# Mutating an antibody Fv against the toxin RelE

The target is the addiction module toxin RelE from Mucilaginibacter: MIYNFSISPKAIKEIQESGDWYEEKQIGLGYRFETQVAAKIESVRSNPFHYPLKGKYREANLPDFPFLILYEIDEVYKAITIASVFHTSRHPNKK

The starting binder is an antibody Fv: VH: QVQLQQPGAELVKPGASVKLSCKASGYDFTKAIMNWVKQRPGQGLEWIGNIQPHKGKTHYNEKFKNKATLTVDTSSSTAYMQLSSLTSDDSAVYYCANNVDGVGYWGQGTLVTVSA VL: DIVMTQAAPSVPVTPGESVSISCRSSKSLLLLALLMEVYWFLQRPGQSPQLLIYRATNRASGVPDRFSGSGSGTAFTLRISRVEAEDVGVYYCLQTLTGPFTFGAGTKLELK

Folding the sequences together gives this model.
Amino acid sequence: MIYNFSISPKAIKEIQESGDWYEEKQIGLGYRFETQVAAKIESVRSNPFHYPLKGKYREANLPDFPFLILYEIDEVYKAITIASVFHTSRHPNKK
Amino acid sequence: QVQLQQPGAELVKPGASVKLSCKASGYDFTKAIMNWVKQRPGQGLEWIGNIQPHKGKTHYNEKFKNKATLTVDTSSSTAYMQLSSLTSDDSAVYYCANNVDGVGYWGQGTLVTVSA
Amino acid sequence: DIVMTQAAPSVPVTPGESVSISCRSSKSLLLLALLMEVYWFLQRPGQSPQLLIYRATNRASGVPDRFSGSGSGTAFTLRISRVEAEDVGVYYCLQTLTGPFTFGAGTKLELK
């Protein structure tokens, strides 16, 4: 079953800022970053319990970028909320 | 078959409050999120917010955060929206809407008229 | 907030013609286009809105195949082939990528 989803305003901002940063470093790199975020979200929707639970959130990593997607599952409504997308080198308490 | 039943009209005075109902039938009320949408006469649609009937969790459009309060009564399969401190800007049709198994359902709407 | 823009407030059409209605989102265009969280509704005169297209490209149950949706990295389009009189009304797009969910202002389809 494929879950519905939404992305929190915080996570939207994080994705946009990181994508802009990568695009400034290399044309097309921000596009690749956002494409991987989108692909990972689709993976989570198809198999939401696949990725490890750490406290309140589950964590899914991007394949080619050092970023984690934090999300919650709502089993009653078959929905995913993307809470944060952040760089793995940042301190975890900034989630 | 899924149905969302709303009263047709409410006439209210400025400064008062009104509580709009949306009675659901034909599905498990606790298993679908209920959305509320405003439409001023001759104008477009605005999302007000939604409520998850299972736990009563709400999400609001910030524009309506101090205007609308969403609640549910799971024993009667009814969703409610209370509108407070009514002004003429609140005169509109208010819809409840959900999605059940990929199908979108809308109530017929309640016309709220705020008139002295 | 994501702003959804329907630039044309009305579109005149002759029955049998094909028409396209456009909807553009604000700054989050790429992610919205990649995840396709855009919905299309028709509100016929005097009626509640009716879901036509979910997730940008999927027809809702009971919607004729003359309705189709698409998205590019810059815009979302609802296409109606062989327009019929019953297609008259106001068409709204909606994004559900992030809260608050936001509708476009609507595009009225009118018979010439």

Numbering runs sequentially along each chain, not by an antibody scheme. Binder residues are labelled heavy-chain or light-chain; all others belong to the target. The structures and binding effects here are computational predictions, with no experimental measurements behind them.

The site spans helices, strands and loops. Leucines in light-chain CDR1 cover helical residues including Ile15, Ala38 and Ile41, while light-chain CDR3 hydrogen-bonds to the strand backbone at Ile7. Heavy-chain CDR1 and CDR2 gather around Tyr77, in a loop. Each round mutates the baseline, the best design so far.

## Round 1: light-chain G99K

Light-chain G99K is introduced, and the predicted outcome for binding is an improvement. The glycine grazes Ile7 and Pro9, and the lysine grazes Ser6 and Pro9. Such faint contacts do not explain the gain. G99K joins the baseline.

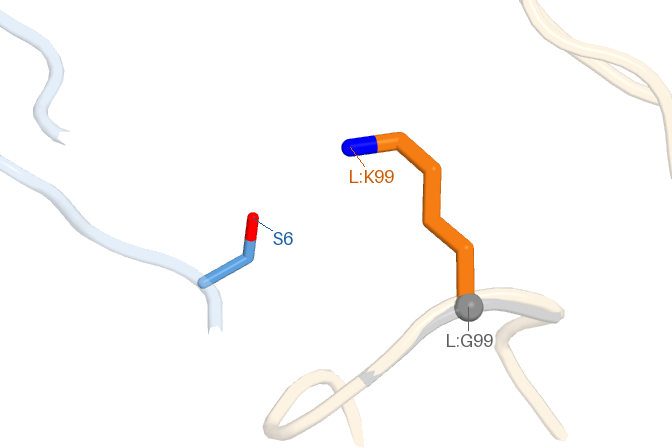
Light-chain G99K beside Ser6, with the old side chain gray, the new one orange and target residues blue. Each close-up shows one of several predicted models, with close polar atoms joined by dashes; the discussion ignores those that don't recur across predictions.

## Round 2: light-chain L35P

The light-chain L35P variant is predicted to engage the target far less strongly than the baseline. The leucine nestles among Phe5, Ala38, Ile41 and Glu42; with proline, no reliable complex emerges. Proline probably both leaves this largely hydrophobic patch uncovered and constrains the loop. The baseline stands.

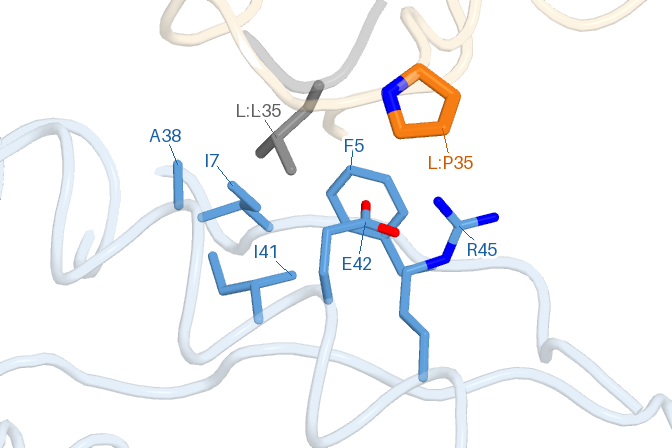
Light-chain L35P near Phe5, Ala38, Ile41 and Glu42.

## Round 3: heavy-chain Q52Y, K55D and V103G

These mutations leave predicted binding about as it is. Heavy-chain Tyr52 lies against Tyr77, as the glutamine does, and the other two positions make no lasting contact before or after. Light-chain Leu29 settles against Ile12, but the baseline is unchanged.

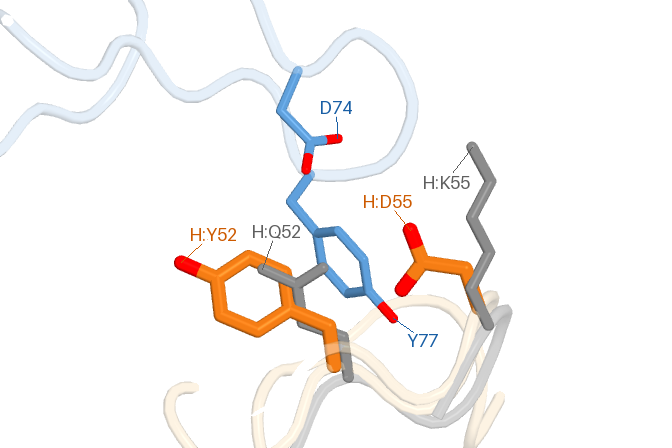
Heavy-chain Q52Y and K55D with Asp74 and Tyr77.

## Round 4: light-chain K27R, S28N and T98L

Here the computed outcome is a steep decline. Light-chain Leu98 touches Pro9 and Ile12 but lacks the hydroxyl with which threonine bonds to the Ile7 backbone. Neighbouring light-chain Leu97 also loses its backbone bond to Ile7. The other mutations merely trade a glancing contact with Gln16, so the lost bonds are the likeliest cause. The set is discarded.

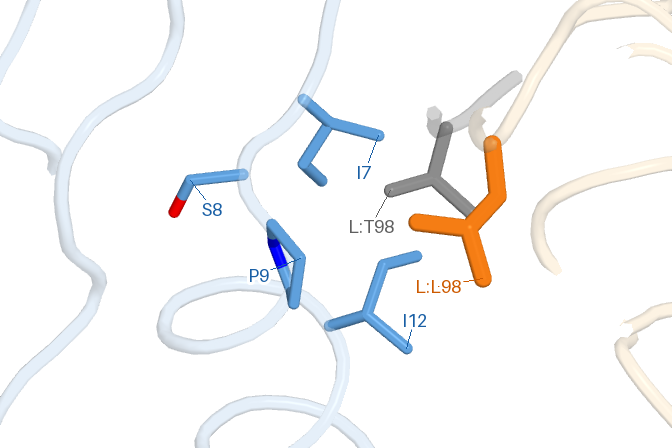
Light-chain T98L with Ile7, Ser8, Pro9 and Ile12.

## Round 5: heavy-chain H54R and K55D, light-chain L29S

This variant is expected to bind about as strongly as the baseline. Heavy-chain Arg54 keeps histidine's packing on Val76 and Tyr77 and the backbone hydrogen bond to Tyr77. Heavy-chain Asp55 stays clear of the target, and light-chain Ser29 gives up only faint contacts. A salt bridge appears between light-chain Glu37 and Arg45 without net benefit, and nothing is kept.

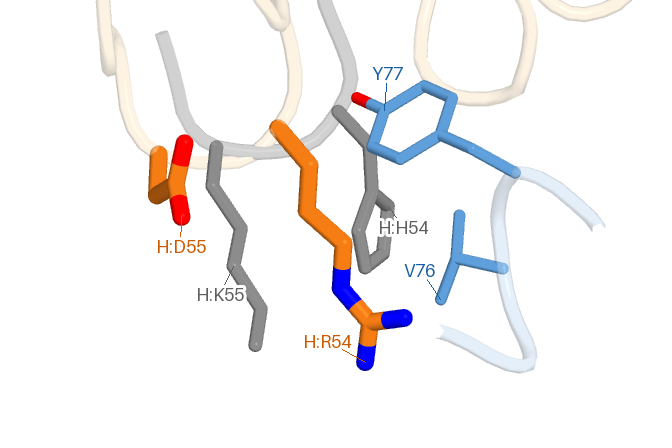
Heavy-chain H54R and K55D with Val76 and Tyr77.

## Round 6: heavy-chain K31M, light-chain R55W and L97R

Together these sharply weaken predicted binding. No dependable pose remains, so only the original contacts offer clues. Heavy-chain Lys31 just brushes Tyr77, but light-chain Arg55 forms a salt bridge with Glu42, which tryptophan cannot. Light-chain Leu97 sits among Phe5, Ile7 and Ile12, unpromising surroundings for a charge. Either light-chain mutation could be responsible, and the baseline holds.

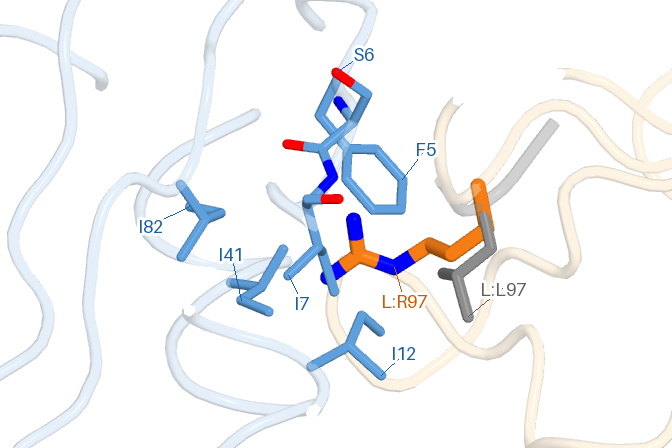
Light-chain L97R, laid onto the earlier design's pose, near Phe5, Ile7 and Ile12.

## Round 7: heavy-chain Q52R, light-chain L29D and L97T

The modelled outcome is essentially no change. Heavy-chain Arg52 adds a salt bridge to Asp74. Light-chain Asp29 hydrogen-bonds to Gln16 but approaches the like-charged Glu34. Light-chain Thr97 retains the backbone bond and packing at Ile7 while losing Phe5 and Ile12. Gains and losses may cancel, and the set is not adopted.

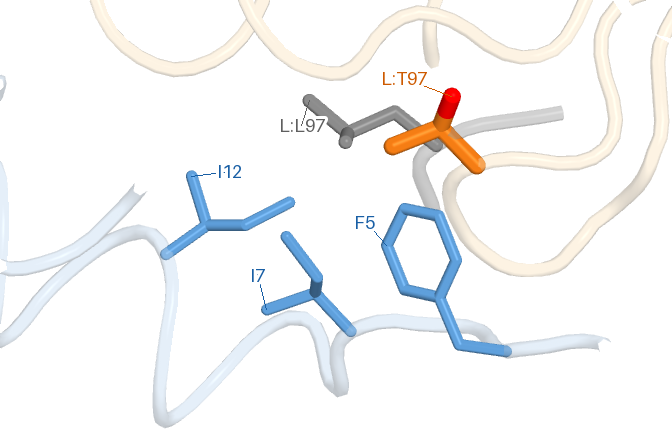
Light-chain L97T with Phe5, Ile7 and Ile12.

## Round 8: heavy-chain Q52K and H54L, light-chain A33L

This variant is predicted to engage the target more strongly than the baseline. Heavy-chain Lys52 still touches Tyr77 and now pairs its positive charge with Asp74. Heavy-chain Leu54 keeps Val76 and the backbone bond but no longer packs against Tyr77. Light-chain position 33 has no steady contact either way. The salt bridge may help, although round 7 forms one without net gain. All three mutations carry forward.

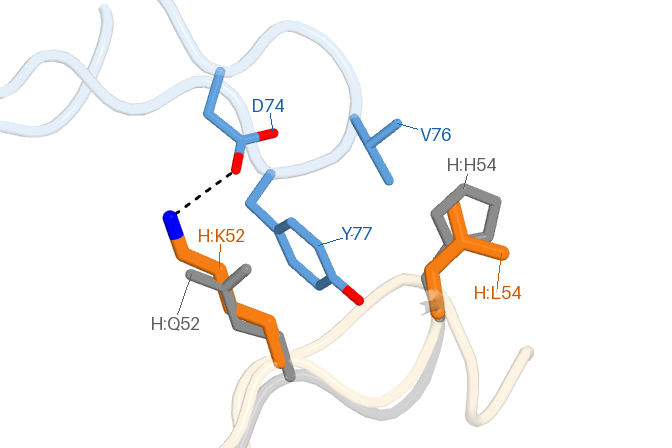
Heavy-chain H54L and Q52K with Asp74, Val76 and Tyr77.

## Round 9: heavy-chain K52Y, L54H and G104E

These mutations strengthen predicted binding. Heavy-chain Tyr52 exchanges the salt bridge for packing across Asp74, Tyr77 and Ala79, and the restored heavy-chain His54 regains its packing on Tyr77. Heavy-chain Glu104, in CDR3, hydrogen-bonds to Tyr3 and rests against it, where glycine offers no side chain.

Heavy-chain Ile33, Asn35 and Asn99 now reach Asn4, Tyr3 and Ile2 respectively, although light-chain Leu97 leaves Phe5. Since tyrosine at heavy-chain position 52 brings no net gain in round 3, the new hold on the target's N-terminus plausibly matters. This becomes the baseline.

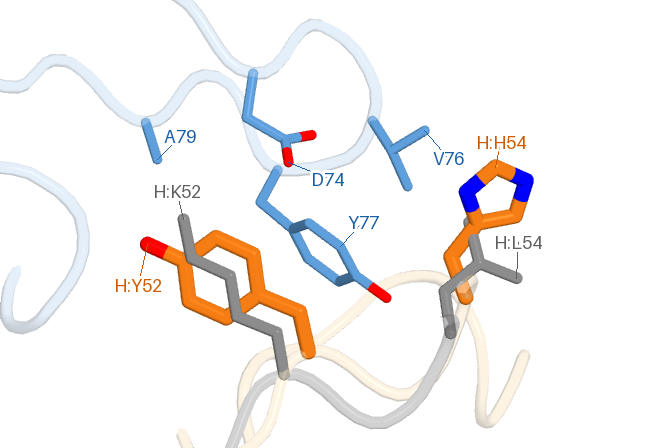
Heavy-chain K52Y and L54H with Asp74, Val76, Tyr77 and Ala79.

## Round 10: heavy-chain Y52Q, H54R and E104T

The predicted result is a large decline. Heavy-chain Arg54 preserves histidine's contacts, but heavy-chain Gln52 reaches only Tyr77. Heavy-chain Thr104, shorter than glutamate and uncharged, loses Tyr3, and the N-terminal contacts gained alongside it in round 9 disappear. This supports their importance without isolating one mutation. The baseline stays.

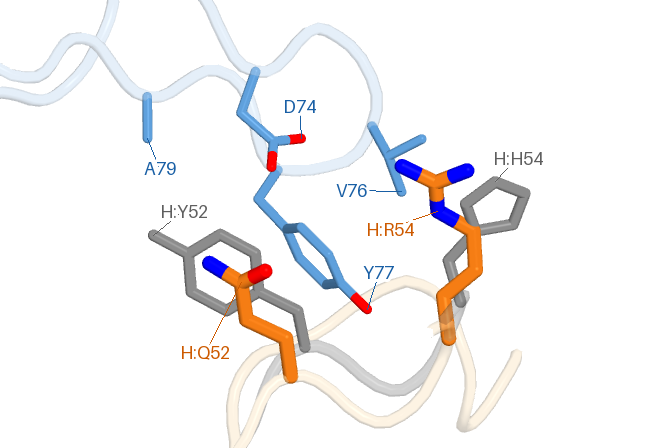
Heavy-chain H54R and Y52Q with Asp74, Val76, Tyr77 and Ala79.

## Round 11: heavy-chain Y52F, light-chain S28N and L30T

In the model, this variant binds about as strongly as the baseline. Heavy-chain Phe52 covers the same residues as tyrosine, suggesting that the ring matters more than the hydroxyl. Light-chain Thr30 keeps leucine's contacts with Tyr31 and Glu34, and light-chain position 28 still only skims Gln16. The mutations are not retained.

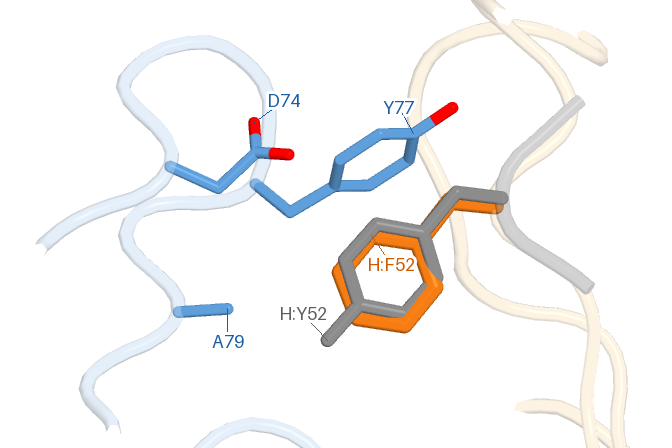
Heavy-chain Y52F with Asp74, Tyr77 and Ala79.

## Round 12: heavy-chain H54Y, light-chain L34P and T98R

This set greatly weakens computed binding. The complex cannot be placed with confidence. Light-chain Pro34 replaces a leucine lying on Glu34 and Ala38 and may distort CDR1, while light-chain Arg98 removes the hydroxyl that bonds to Ile7. Heavy-chain Tyr54 puts a larger ring beside Val76 and Tyr77. Their effects cannot be separated, and all are dropped.

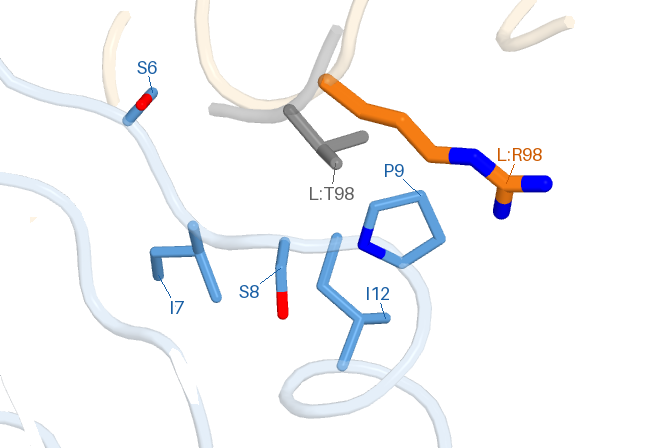
Light-chain T98R near Ser6, Ile7, Pro9 and Ile12.

## Round 13: heavy-chain T30L and N35Y, light-chain K99M

The expected outcome for binding is a decline. In the current baseline, light-chain Lys99 hydrogen-bonds to Ser6; methionine lacks the amino group and only brushes the strand. Heavy-chain Leu30 keeps the backbone bond to Tyr77. Heavy-chain Tyr35 still touches Tyr3, but heavy-chain Asn99 loses that contact, perhaps through crowding. Either loss could contribute, and the baseline remains.

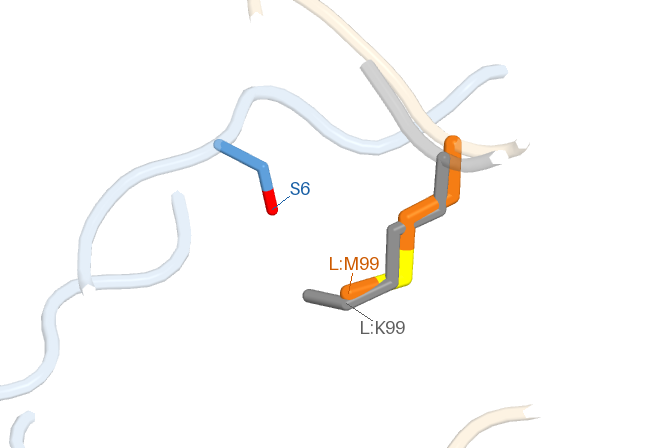
Light-chain K99M beside Ser6.

## Round 14: heavy-chain A32S, light-chain L35V and R55K

This variant is predicted to bind far less strongly than the baseline. Light-chain Val35, shorter than leucine, loses its packing on the hydrophobic patch and merely grazes Phe5 and Arg45. Light-chain Lys55 loses the Glu42 salt bridge yet remains near the like-charged Arg45. Heavy-chain position 32 hardly touches Tyr77 in either form, which points to the light-chain mutations. None is kept.

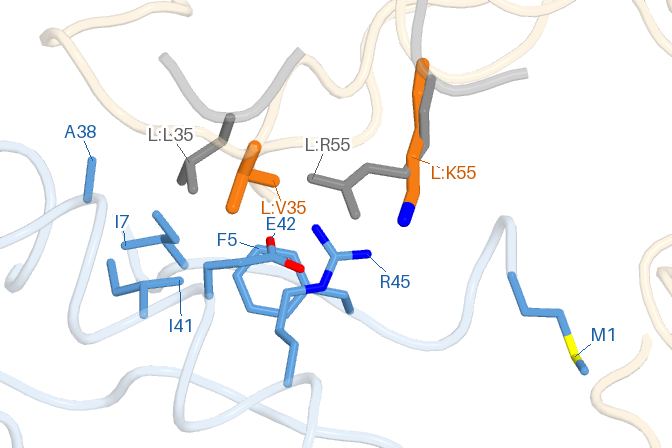
Light-chain L35V and R55K near Phe5, Ala38, Ile41, Glu42 and Arg45.

## Round 15: heavy-chain K31Y, light-chain L34Y and L35V

These mutations markedly weaken modelled binding. Heavy-chain Tyr31 gains packing on Val76, but light-chain Tyr34 loses Glu34, and light-chain Val35 holds only Phe5 and Ile41. Packing on Tyr3 also thins. As in round 14, valine seems too short for the patch, though it is never tested alone. The baseline is retained.

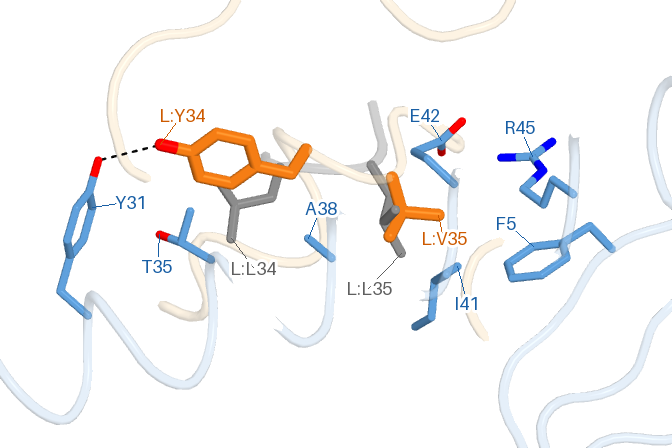
Light-chain L35V and L34Y near Phe5, Ala38, Ile41 and Glu42.

## Round 16: heavy-chain K31M, Y52F and N99P

The computed outcome is a severe decline. Heavy-chain Pro99 loses asparagine's contacts with Ile2 and Tyr3, and heavy-chain Asn35 and Glu104 also release Tyr3. Heavy-chain Phe52 now touches only Tyr77, while heavy-chain position 31 stays peripheral. Because Y52F is tolerated in round 11, proline reshaping CDR3 is the likeliest cause. The set is discarded.

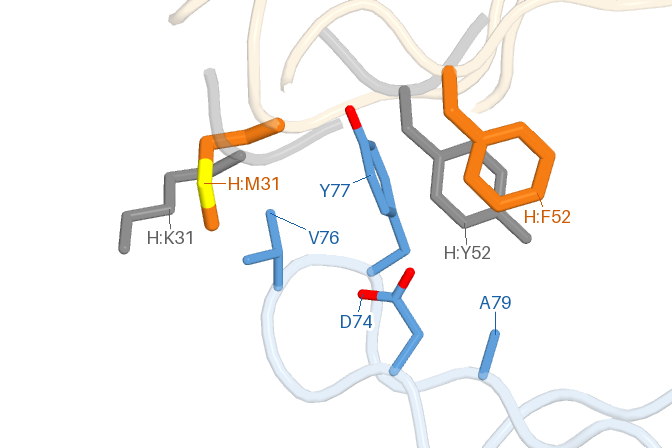
Heavy-chain Y52F and K31M with Asp74, Val76, Tyr77 and Ala79.

## The resulting design

The best design comes from round 9. It differs from the start by heavy-chain Q52Y and G104E and light-chain A33L and G99K. It is predicted to bind far better, through a confidently modelled interface.

Its sequence is: VH: QVQLQQPGAELVKPGASVKLSCKASGYDFTKAIMNWVKQRPGQGLEWIGNIYPHKGKTHYNEKFKNKATLTVDTSSSTAYMQLSSLTSDDSAVYYCANNVDGVEYWGQGTLVTVSA VL: DIVMTQAAPSVPVTPGESVSISCRSSKSLLLLLLLMEVYWFLQRPGQSPQLLIYRATNRASGVPDRFSGSGSGTAFTLRISRVEAEDVGVYYCLQTLTKPFTFGAGTKLELK

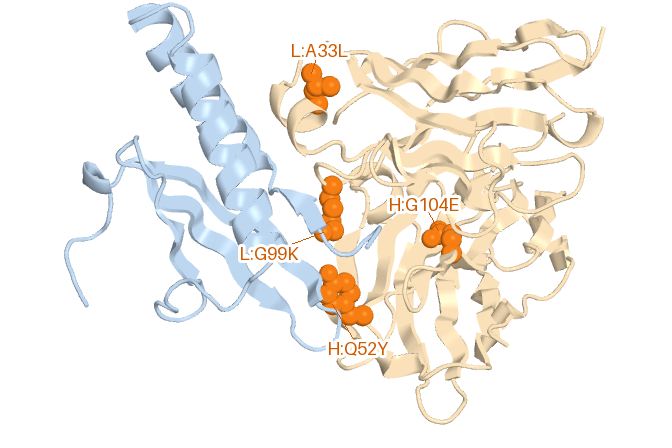
The final complex, with the target pale blue, the binder pale orange and side chains that differ from the start as orange spheres.

## What this target wants

On the light-chain side, the predictions favor leucine at position 35 to cover Phe5, Ala38 and Ile41, and arginine at 55 to pair with Glu42. Along the target's strand, they favor a backbone bond from light-chain position 97 to Ile7, a threonine hydroxyl at 98, and lysine at 99 within reach of Ser6.

On the heavy-chain side, they favor an aromatic ring at position 52 against Asp74, Tyr77 and Ala79, with backbone bonds from 30 and 54 to Tyr77. Heavy-chain Glu104, Asn35 and Asn99 together hold the N-terminus around Tyr3.

The predictions argue against proline in the contacting loops, shortening light-chain Leu35, and giving up the bonds to Ile7 or the hold on Tyr3. Only light-chain G99K and L35P are tested singly, so the other preferences are inferred from combinations.